Scientist: The target is the bacterial crossover junction endodeoxyribonuclease RuvC.

Target sequence: MKNRVIGIDPGLSSTGYGILDFNRDKFKPLEGGVAKTVISDNLETRLKSIFDDIREVVIEYKPKIMAVEDLHSRYRNLKTAIIMGHARGVVCLVASQFHIPVFHYQPTQIKNIITGSGRADKIQIQRSVSRLLNLNFDSLNEHVADAYAAAICYSMMFNNVSYK

Starting binder sequence: MRITPAEVLEIAREEGIDLRKAADGFPPARTPEELQAAARRLSREARGMTREEFARELRRLYRR

Structure prediction before any mutation:
């Protein structure tokens, strides 16, 4: 039985995803990519683009679990938080259609599990993800790194495995 | 508006780009199934690009 998780970094302009197989102490990345939208399109069209792209990925890889980064309670810009909520809602709708349970992780949880520090910056997250998945740091898109980080967070908590 | 996976394959052929090779962030596509998956991923990531912009991006990714 494969332990396959899709990690999601929601965003209206770019939603990162990362498909990961894991088995106890091994992680195998299958695909990491970005669902992009066209900035000049209206909101409903942009949301449909995210829905269609994530649905395609789910159909292709058939993950058993979805791990999504939760909204940071300290988002200072209300409009940004609302926009992130829209993207998250669309992704969760895909998961519901395929009966995929969704696990939400706080940014500080993900950072702590991935790097050992809940205050890790973006570069530290990218480095840790690259090391854990044996990927090239210089080629790793930031949204893809964040998506993989959510997937790894789930995988580590599921297997209770330490990578310190 | 989206360059389809079939158009991805067509543009790669026109540019002389071999999607079976590894590129930055793109693993080698060694089977027909992997080739189709690469085309689908590239199609998603090309959203909003013109055909010329996408051809330029393919050259950037695969000619290194």
């Amino acid at each position: 039985m494969k332990n396959r998780v899709i990690g999601i970094d929601p965003g209206l302009s770019s939603t990162g995803y990362g498909i990961l197989d894991f088995n106890r102490d091994k992680f195998k990345p299958l695909e990491g990519g970005v669902a992009k939208t066209v900035i000049s399109d209206n909101l409903e069209t942009r949301l449909k683009s995210i829905f269609d792209d994530i649905r395609e990925v789910v159909i292709e890889y058939k993950p058993k679990i979805m791990a999504v980064e939760d909204l940071h309670s300290r988002y200072r810009n209300l409009k940004t938080a609302i926009i992130m909520g829209h993207a998250r809602g669309v992704v969760c709708l895909v998961a519901s259609q395929f009966h995929i349970p969704v696990f939400h992780y706080q940014p500080t949880q993900i950072k702590n599990i991935i790097t050992g520090s809940g205050r890790a910056d973006k570069i530290q997250i990218q480095r840790s993800v690259s090391r854990l998945l044996n990927l090239n740091f210089d080629s790793l898109n930031e949204h893809v790194a964040d998506a993989y980080a959510a997937a790894i967070c789930y995988s580590m908590m599921f297997n209770n495995v330490s990578y310190k | 508006m989206r360059i389809t996976p079939a158009e991805v394959l067509e543009i790669a052929r026109e540019e002389g780009i071999d999607l079976r090779k590894a590129a930055d962030g793109f693993p080698p596509a060694r089977t027909p199934e992997e080739l189709q998956a690469a085309a689908r991923r590239l199609s998603r990531e090309a959203r909003g690009m013109t055909r010329e912009e996408f051809a330029r991006e393919l050259r950037r990714l695969y000619r290194r």

Colleague: All structures and binding effects discussed here are predicted, not measured.

Scientist: Is the binder with R40K and R44L expected to keep, gain or lose binding?

Colleague: It is likely to lose a great deal. In the starting design, our reference, helix 2 uses Arg40 for a salt bridge to target Glu60. Its Arg44 bridges target Glu31 and Glu56, hydrogen-bonds to Tyr17 and rests against Asp53 and Val57. The mutant has no reliable placement. Leucine cannot pair with those acids, though the shorter lysine at 40 may contribute too.

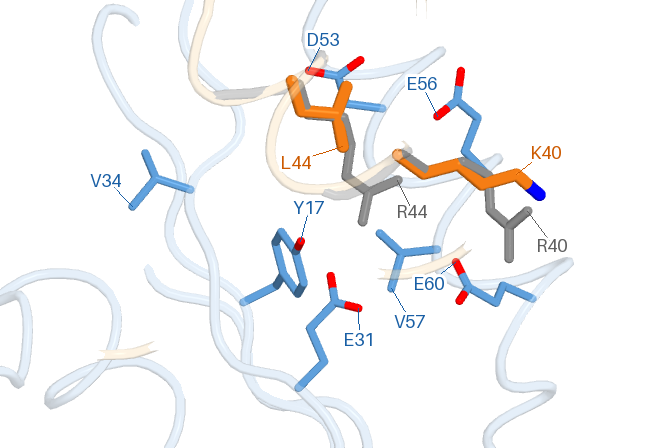
R44L and R40K laid onto the reference pose near target Tyr17, Glu31, Glu56 and Glu60, with old side chains gray, new ones orange and target residues blue. In every panel, a dashed line is a polar contact in that particular model; a bond that most other predictions lack is treated as absent in the text.

Scientist: How does E10R stack up against the reference?

Colleague: Behind it in predicted binding. Binder Glu10, in helix 1, has no lasting contact with the target, yet reversing its charge leaves the docking uncertain. The contacts don't explain this.

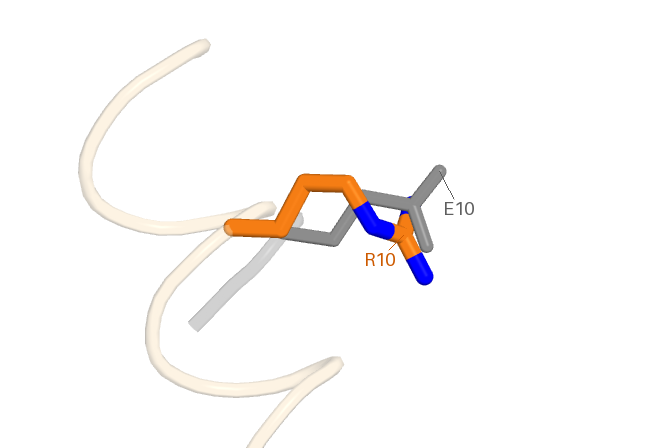
E10R, with no target residue close enough to draw.

Scientist: Do R41M and E45A bring about stronger binding?

Colleague: No, predicted binding weakens sharply. Both sit in helix 2 and face a target strand: Arg41 lies against Glu31 and hydrogen-bonds to the Gly32 backbone, while Glu45 bonds to the Val34 backbone. Neither replacement suits those bonds, and no dependable pose emerges. Either could be responsible.

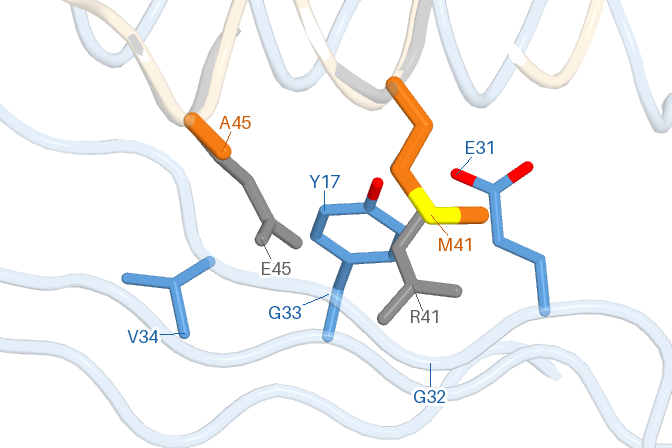
E45A and R41M laid onto the reference pose beside target Glu31, Gly32 and Val34.

Scientist: Is binding diminished with E45N?

Colleague: Yes, greatly, in the prediction, and the binder's placement becomes unclear. Asparagine is polar but shorter than glutamate and uncharged, so it probably cannot reproduce the bond to the target's Val34 backbone.

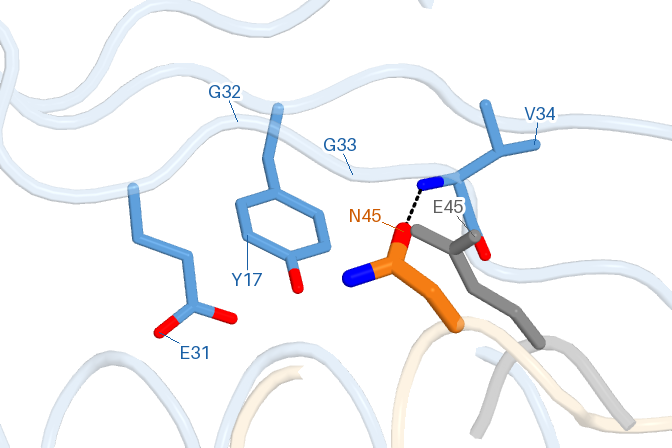
E45N near target Gly33 and Val34.

Scientist: Should A6E keep, gain or lose binding?

Colleague: It is likely to gain, and becomes the reference. Neither alanine nor glutamate at this helix 1 position touches the target steadily. Elsewhere, binder loop residue Phe26 now settles against target Glu31, Gly32 and Leu135, while binder Arg41 loses its bond to Gly32. The added packing may account for the gain, but how the mutation produces it is unclear.

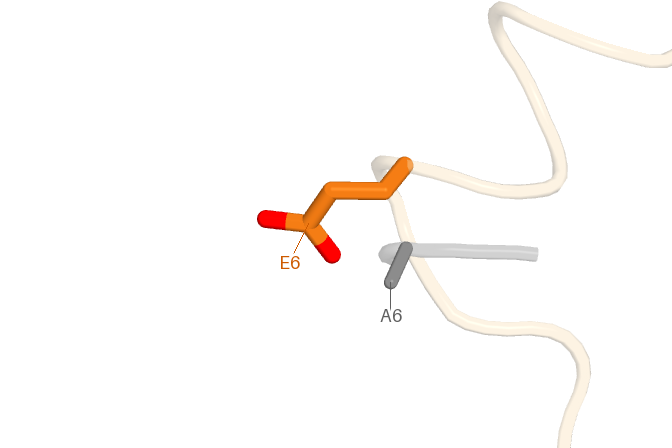
A6E, with no target residue within drawing range.

Scientist: How do E45M and T50S compare with this reference?

Colleague: They fall behind in predicted binding. Met45 loses the glutamate's hydrogen bond and packing with target Val34, and loop position 50 makes no steady contact before or after. The binder shifts, and its Phe26 leaves target Glu31, Gly32 and Leu135. New contacts, including a bond from binder Arg41 to the target's Leu30 backbone, apparently don't compensate.

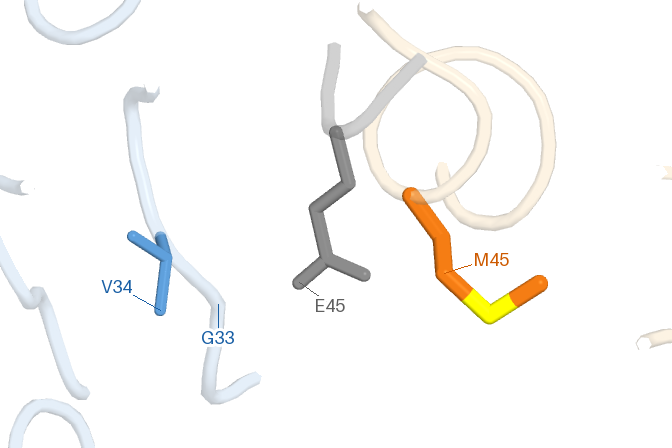
E45M beside target Gly33 and Val34.

Scientist: Do R40E and R41K strengthen binding?

Colleague: No, modelled binding is much weaker, with no convincing pose. Binder Arg40 pairs with target Glu60, so glutamate there would face a like charge. Lysine at 41 keeps the charge but lacks the flat tip of arginine, which lies along target Glu31 and Gly33. Their effects can't be separated.

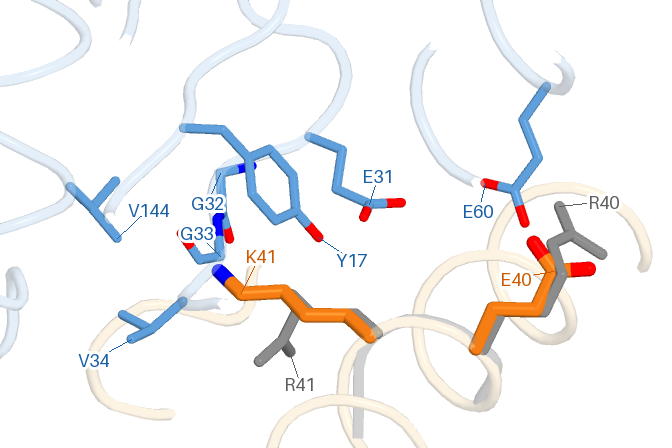
R41K and R40E laid onto the reference pose near target Glu31, Gly33 and Glu60.

Scientist: Is binding diminished by R2A with E45Q?

Colleague: Yes, the predicted loss is large and the docking unresolved. Alanine cannot make the salt bridge from Arg2, in the binder's opening loop, to target Glu56. Glutamine retains Glu45's length but not its charge, which may weaken the bond to target Val34. Neither can be singled out.

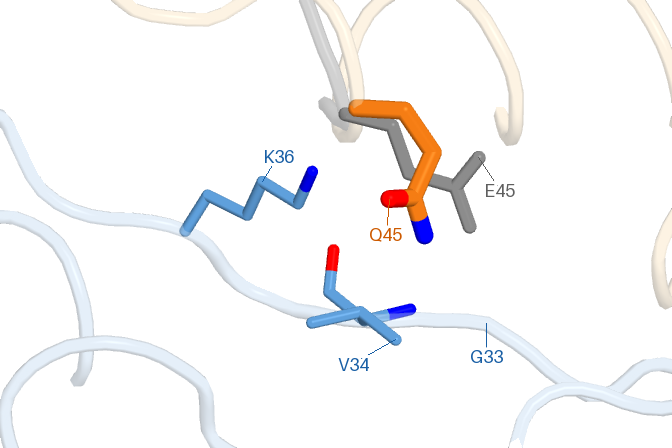
E45Q laid onto the reference pose beside target Gly33, Val34 and Lys36.

Scientist: Would R40K with R44V keep, gain or lose binding?

Colleague: It is likely to lose heavily, with no trustworthy pose. Short, nonpolar valine offers nothing like binder Arg44's bonds to target Tyr17, Glu31 and Glu56. Lys40 could in principle still pair with target Glu60, but it accompanies this mutation as it did the leucine, so its role stays open.

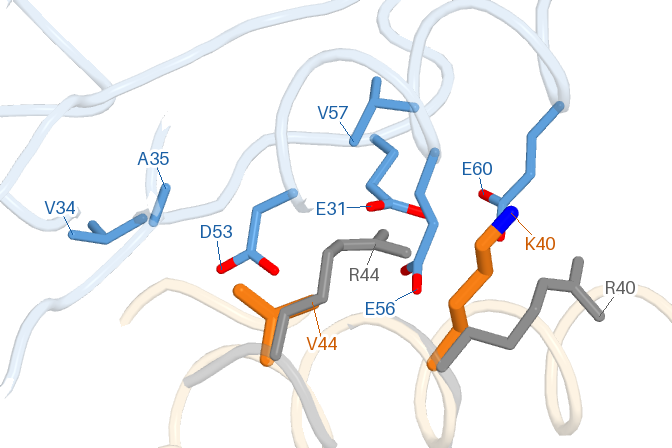
R44V and R40K laid onto the reference pose near target Glu31, Asp53, Glu56 and Glu60.

Scientist: Where do R41Y and E45Y stand against the reference?

Colleague: Far behind in predicted binding, and the binder finds no definite position. Two bulky rings replace flexible, charged side chains along target Glu31, Gly33 and Val34. They may fit that strand poorly, or the lost charges may matter more.

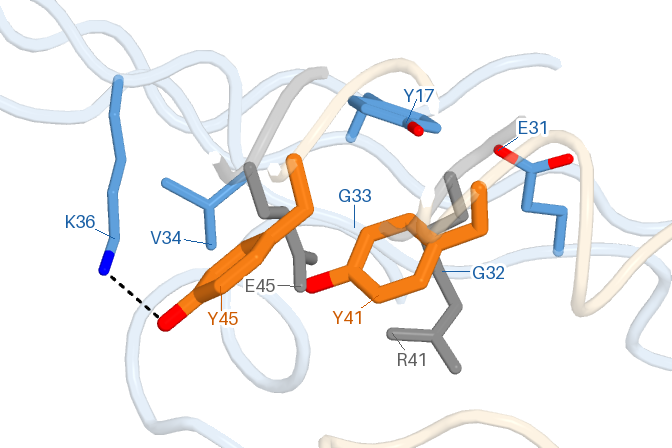
R41Y and E45Y along target Glu31, Gly32, Gly33 and Val34.

Scientist: Does E45M alone give stronger binding?

Colleague: No, predicted binding weakens. As it does alongside T50S, Met45 loses touch with target Val34, the binder moves and its Phe26 packing is lost. The methionine is therefore enough to produce those changes, suggesting that Glu45 helps hold the binder in register.

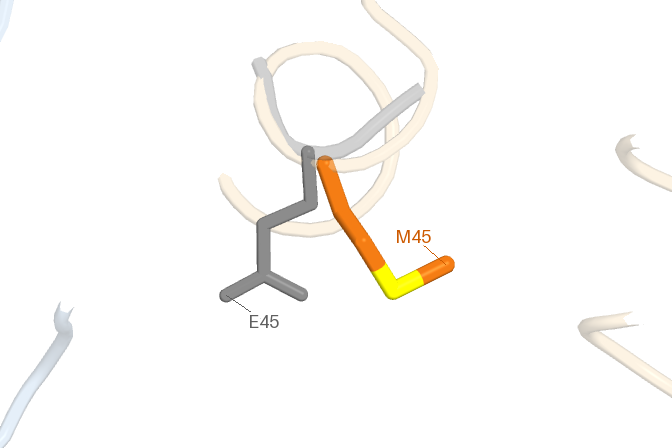
E45M, with the old binder laid onto the new pose and no target residue near enough to draw.

Scientist: Does R44K diminish binding?

Colleague: Yes, severely, according to the prediction, and no firm pose remains. Positive charge alone seems insufficient. Arginine's broad guanidinium group can engage target Tyr17, Glu31 and Glu56 together, which lysine's single amino group probably cannot.

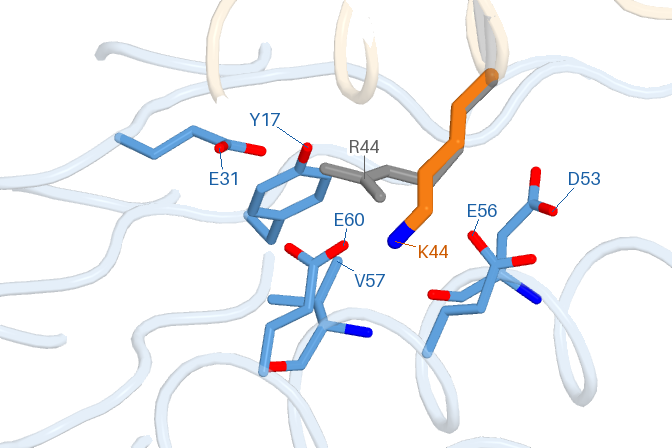
R44K laid onto the reference pose among target Tyr17, Glu31, Asp53 and Glu56.

Scientist: What is expected of A37N with R41Q: binding kept, gained or lost?

Colleague: Likely lost, by a wide margin, with the placement in doubt. Ala37, in helix 2, only grazes target Glu31 and Tyr61, and asparagine might crowd that spot. Glutamine at 41 removes the positive charge next to target Glu31 and shortens the side chain lying on Gly33. Both are plausible causes.

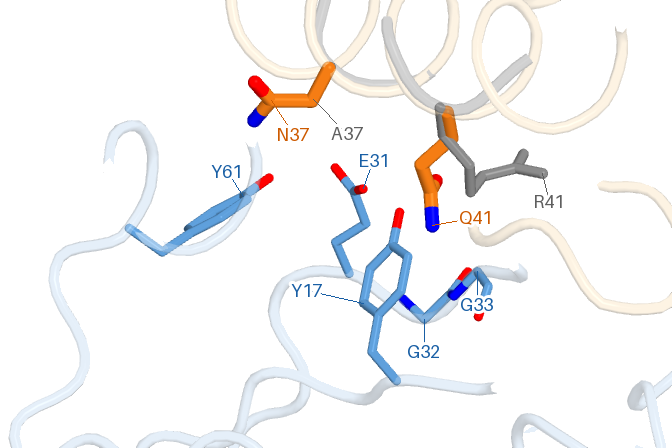
R41Q and A37N laid onto the reference pose near target Glu31, Gly33 and Tyr61.

Scientist: How does E45A by itself stack up?

Colleague: Far behind the reference in predicted binding, without a settled pose. A methyl group cannot hydrogen-bond to the target's Val34 backbone and offers little packing. Here that mutation does the damage without R41M.

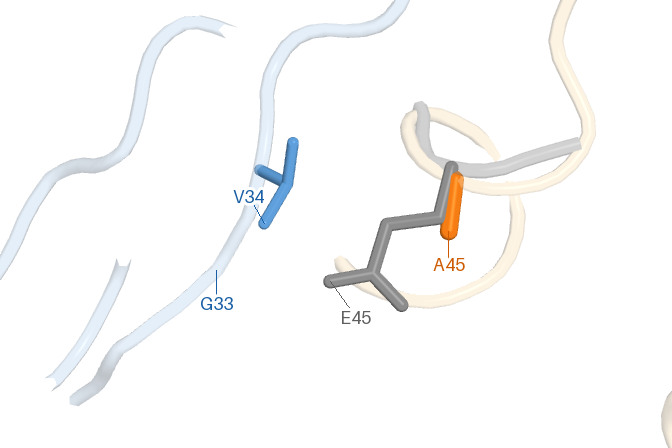
E45A laid onto the reference pose beside target Gly33 and Val34.

Scientist: Do F26A and E45K bring stronger binding?

Colleague: No, computed binding weakens. Ala26 loses the ring's contacts with target Glu31, Gly32, Leu135 and Tyr148, and Lys45 no longer holds Val34. In the shifted pose, binder Arg47 gains a salt bridge to target Glu56, but binder Arg44 lets go of Tyr17, Asp53 and Val57. Since other mutations at 45 hurt on their own, the ring's share is uncertain.

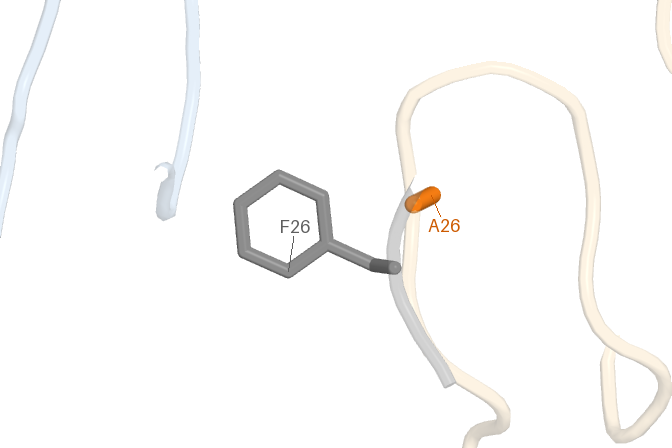
F26A, with the old binder laid onto the new pose and no target residue close enough to show.

Scientist: Is binding diminished with F26R and R47K?

Colleague: No, predicted binding is about level, and the reference stays. Arg26 gives up the ring's wider packing but lies against target Gly32 and hydrogen-bonds to its backbone. In the loop after helix 2, Lys47 preserves arginine's bond to the target's Lys36 backbone and its salt bridge to Asp53, trading packing on Lys36, Val38 and Ser49 for a hydrogen bond to Ser49. Binder Arg2 loses its bridge to target Glu56. The new bonds may offset the losses.

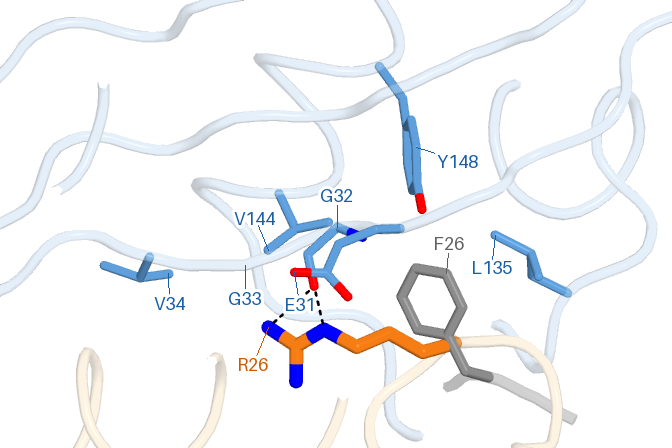
F26R near target Glu31, Gly32, Leu135 and Tyr148.

Scientist: Is E45D likely to keep, gain or lose binding?

Colleague: Likely to lose much of it, with no assured docking. Aspartate keeps the charge but is one carbon shorter. The target's Val34 backbone presumably offers an NH donor, and the carboxylate seems to need glutamate's full reach to meet it.

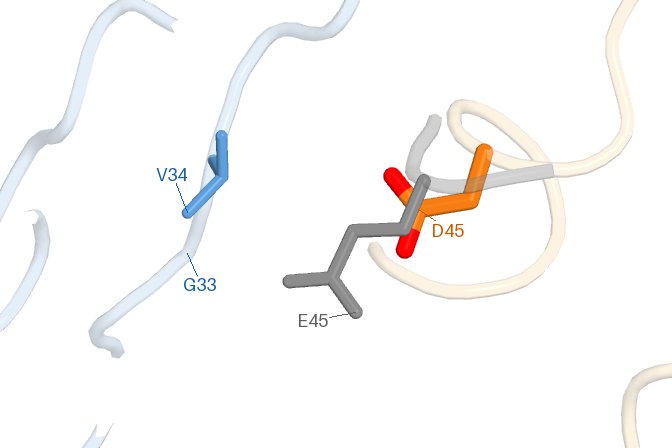
E45D beside target Gly33 and Val34.

Scientist: How do E10R and A29P together compare with the reference?

Colleague: Far ahead in predicted binding, so both are carried forward. Neither position contacts the target steadily, before or after. However, the backbones of binder Ala23 and Asp24 now hydrogen-bond to target Asn136, and binder Phe26 adds packing on the target's Pro29. The binder's new proline may stiffen this loop in a useful shape. Still, A29P is untested alone, and E10R, unfavorable by itself in the starting design, now has different company, so neither gets sole credit.

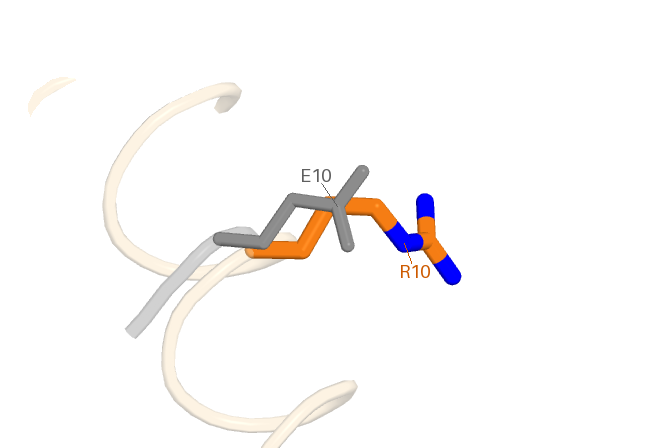
E10R, with no target residue near enough to appear.

Scientist: Which design is best overall?

Colleague: That mutant, carrying A6E, E10R and A29P. Its predicted binding is far better than the starting design's, and its interface is modelled with confidence.

Final sequence: MRITPEEVLRIAREEGIDLRKAADGFPPPRTPEELQAAARRLSREARGMTREEFARELRRLYRR

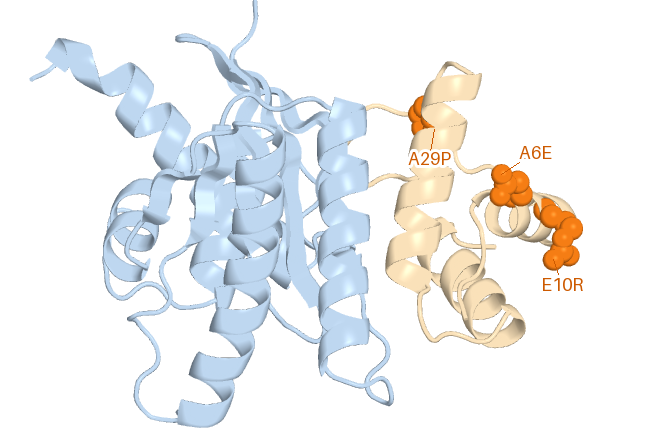
The whole final complex, with the target pale blue, the binder pale orange and the side chains that differ from the start as orange spheres.

Scientist: What does this target want from a binder?

Colleague: The predictions favor positive side chains facing its acidic patch, with a glutamate holding the adjacent strand. The clearest needs are binder Arg44, engaging target Tyr17, Glu31 and Glu56, and binder Glu45, bonded to the Val34 backbone. Binder Arg40 against target Glu60, Arg41 along Glu31 and Gly33, and Arg2 by Asp53 and Glu56 also look worth keeping, though they change only in paired mutations.

Binder position 47 appears to suit a long, positive side chain reaching target Asp53 and the Lys36 backbone. Binder Phe26 packs between the target's Pro29 to Gly32 stretch, Leu135 and Tyr148, while its loop bonds to Asn136. Arginine at 26 and lysine at 47 are tolerated together.

The predictions argue against replacing Arg44 or Glu45, even with lysine or aspartate respectively. They favor keeping that core and exploring positions outside direct contact, where the improving mutations lie, each time accompanied by more contact between the Phe26 loop and the target.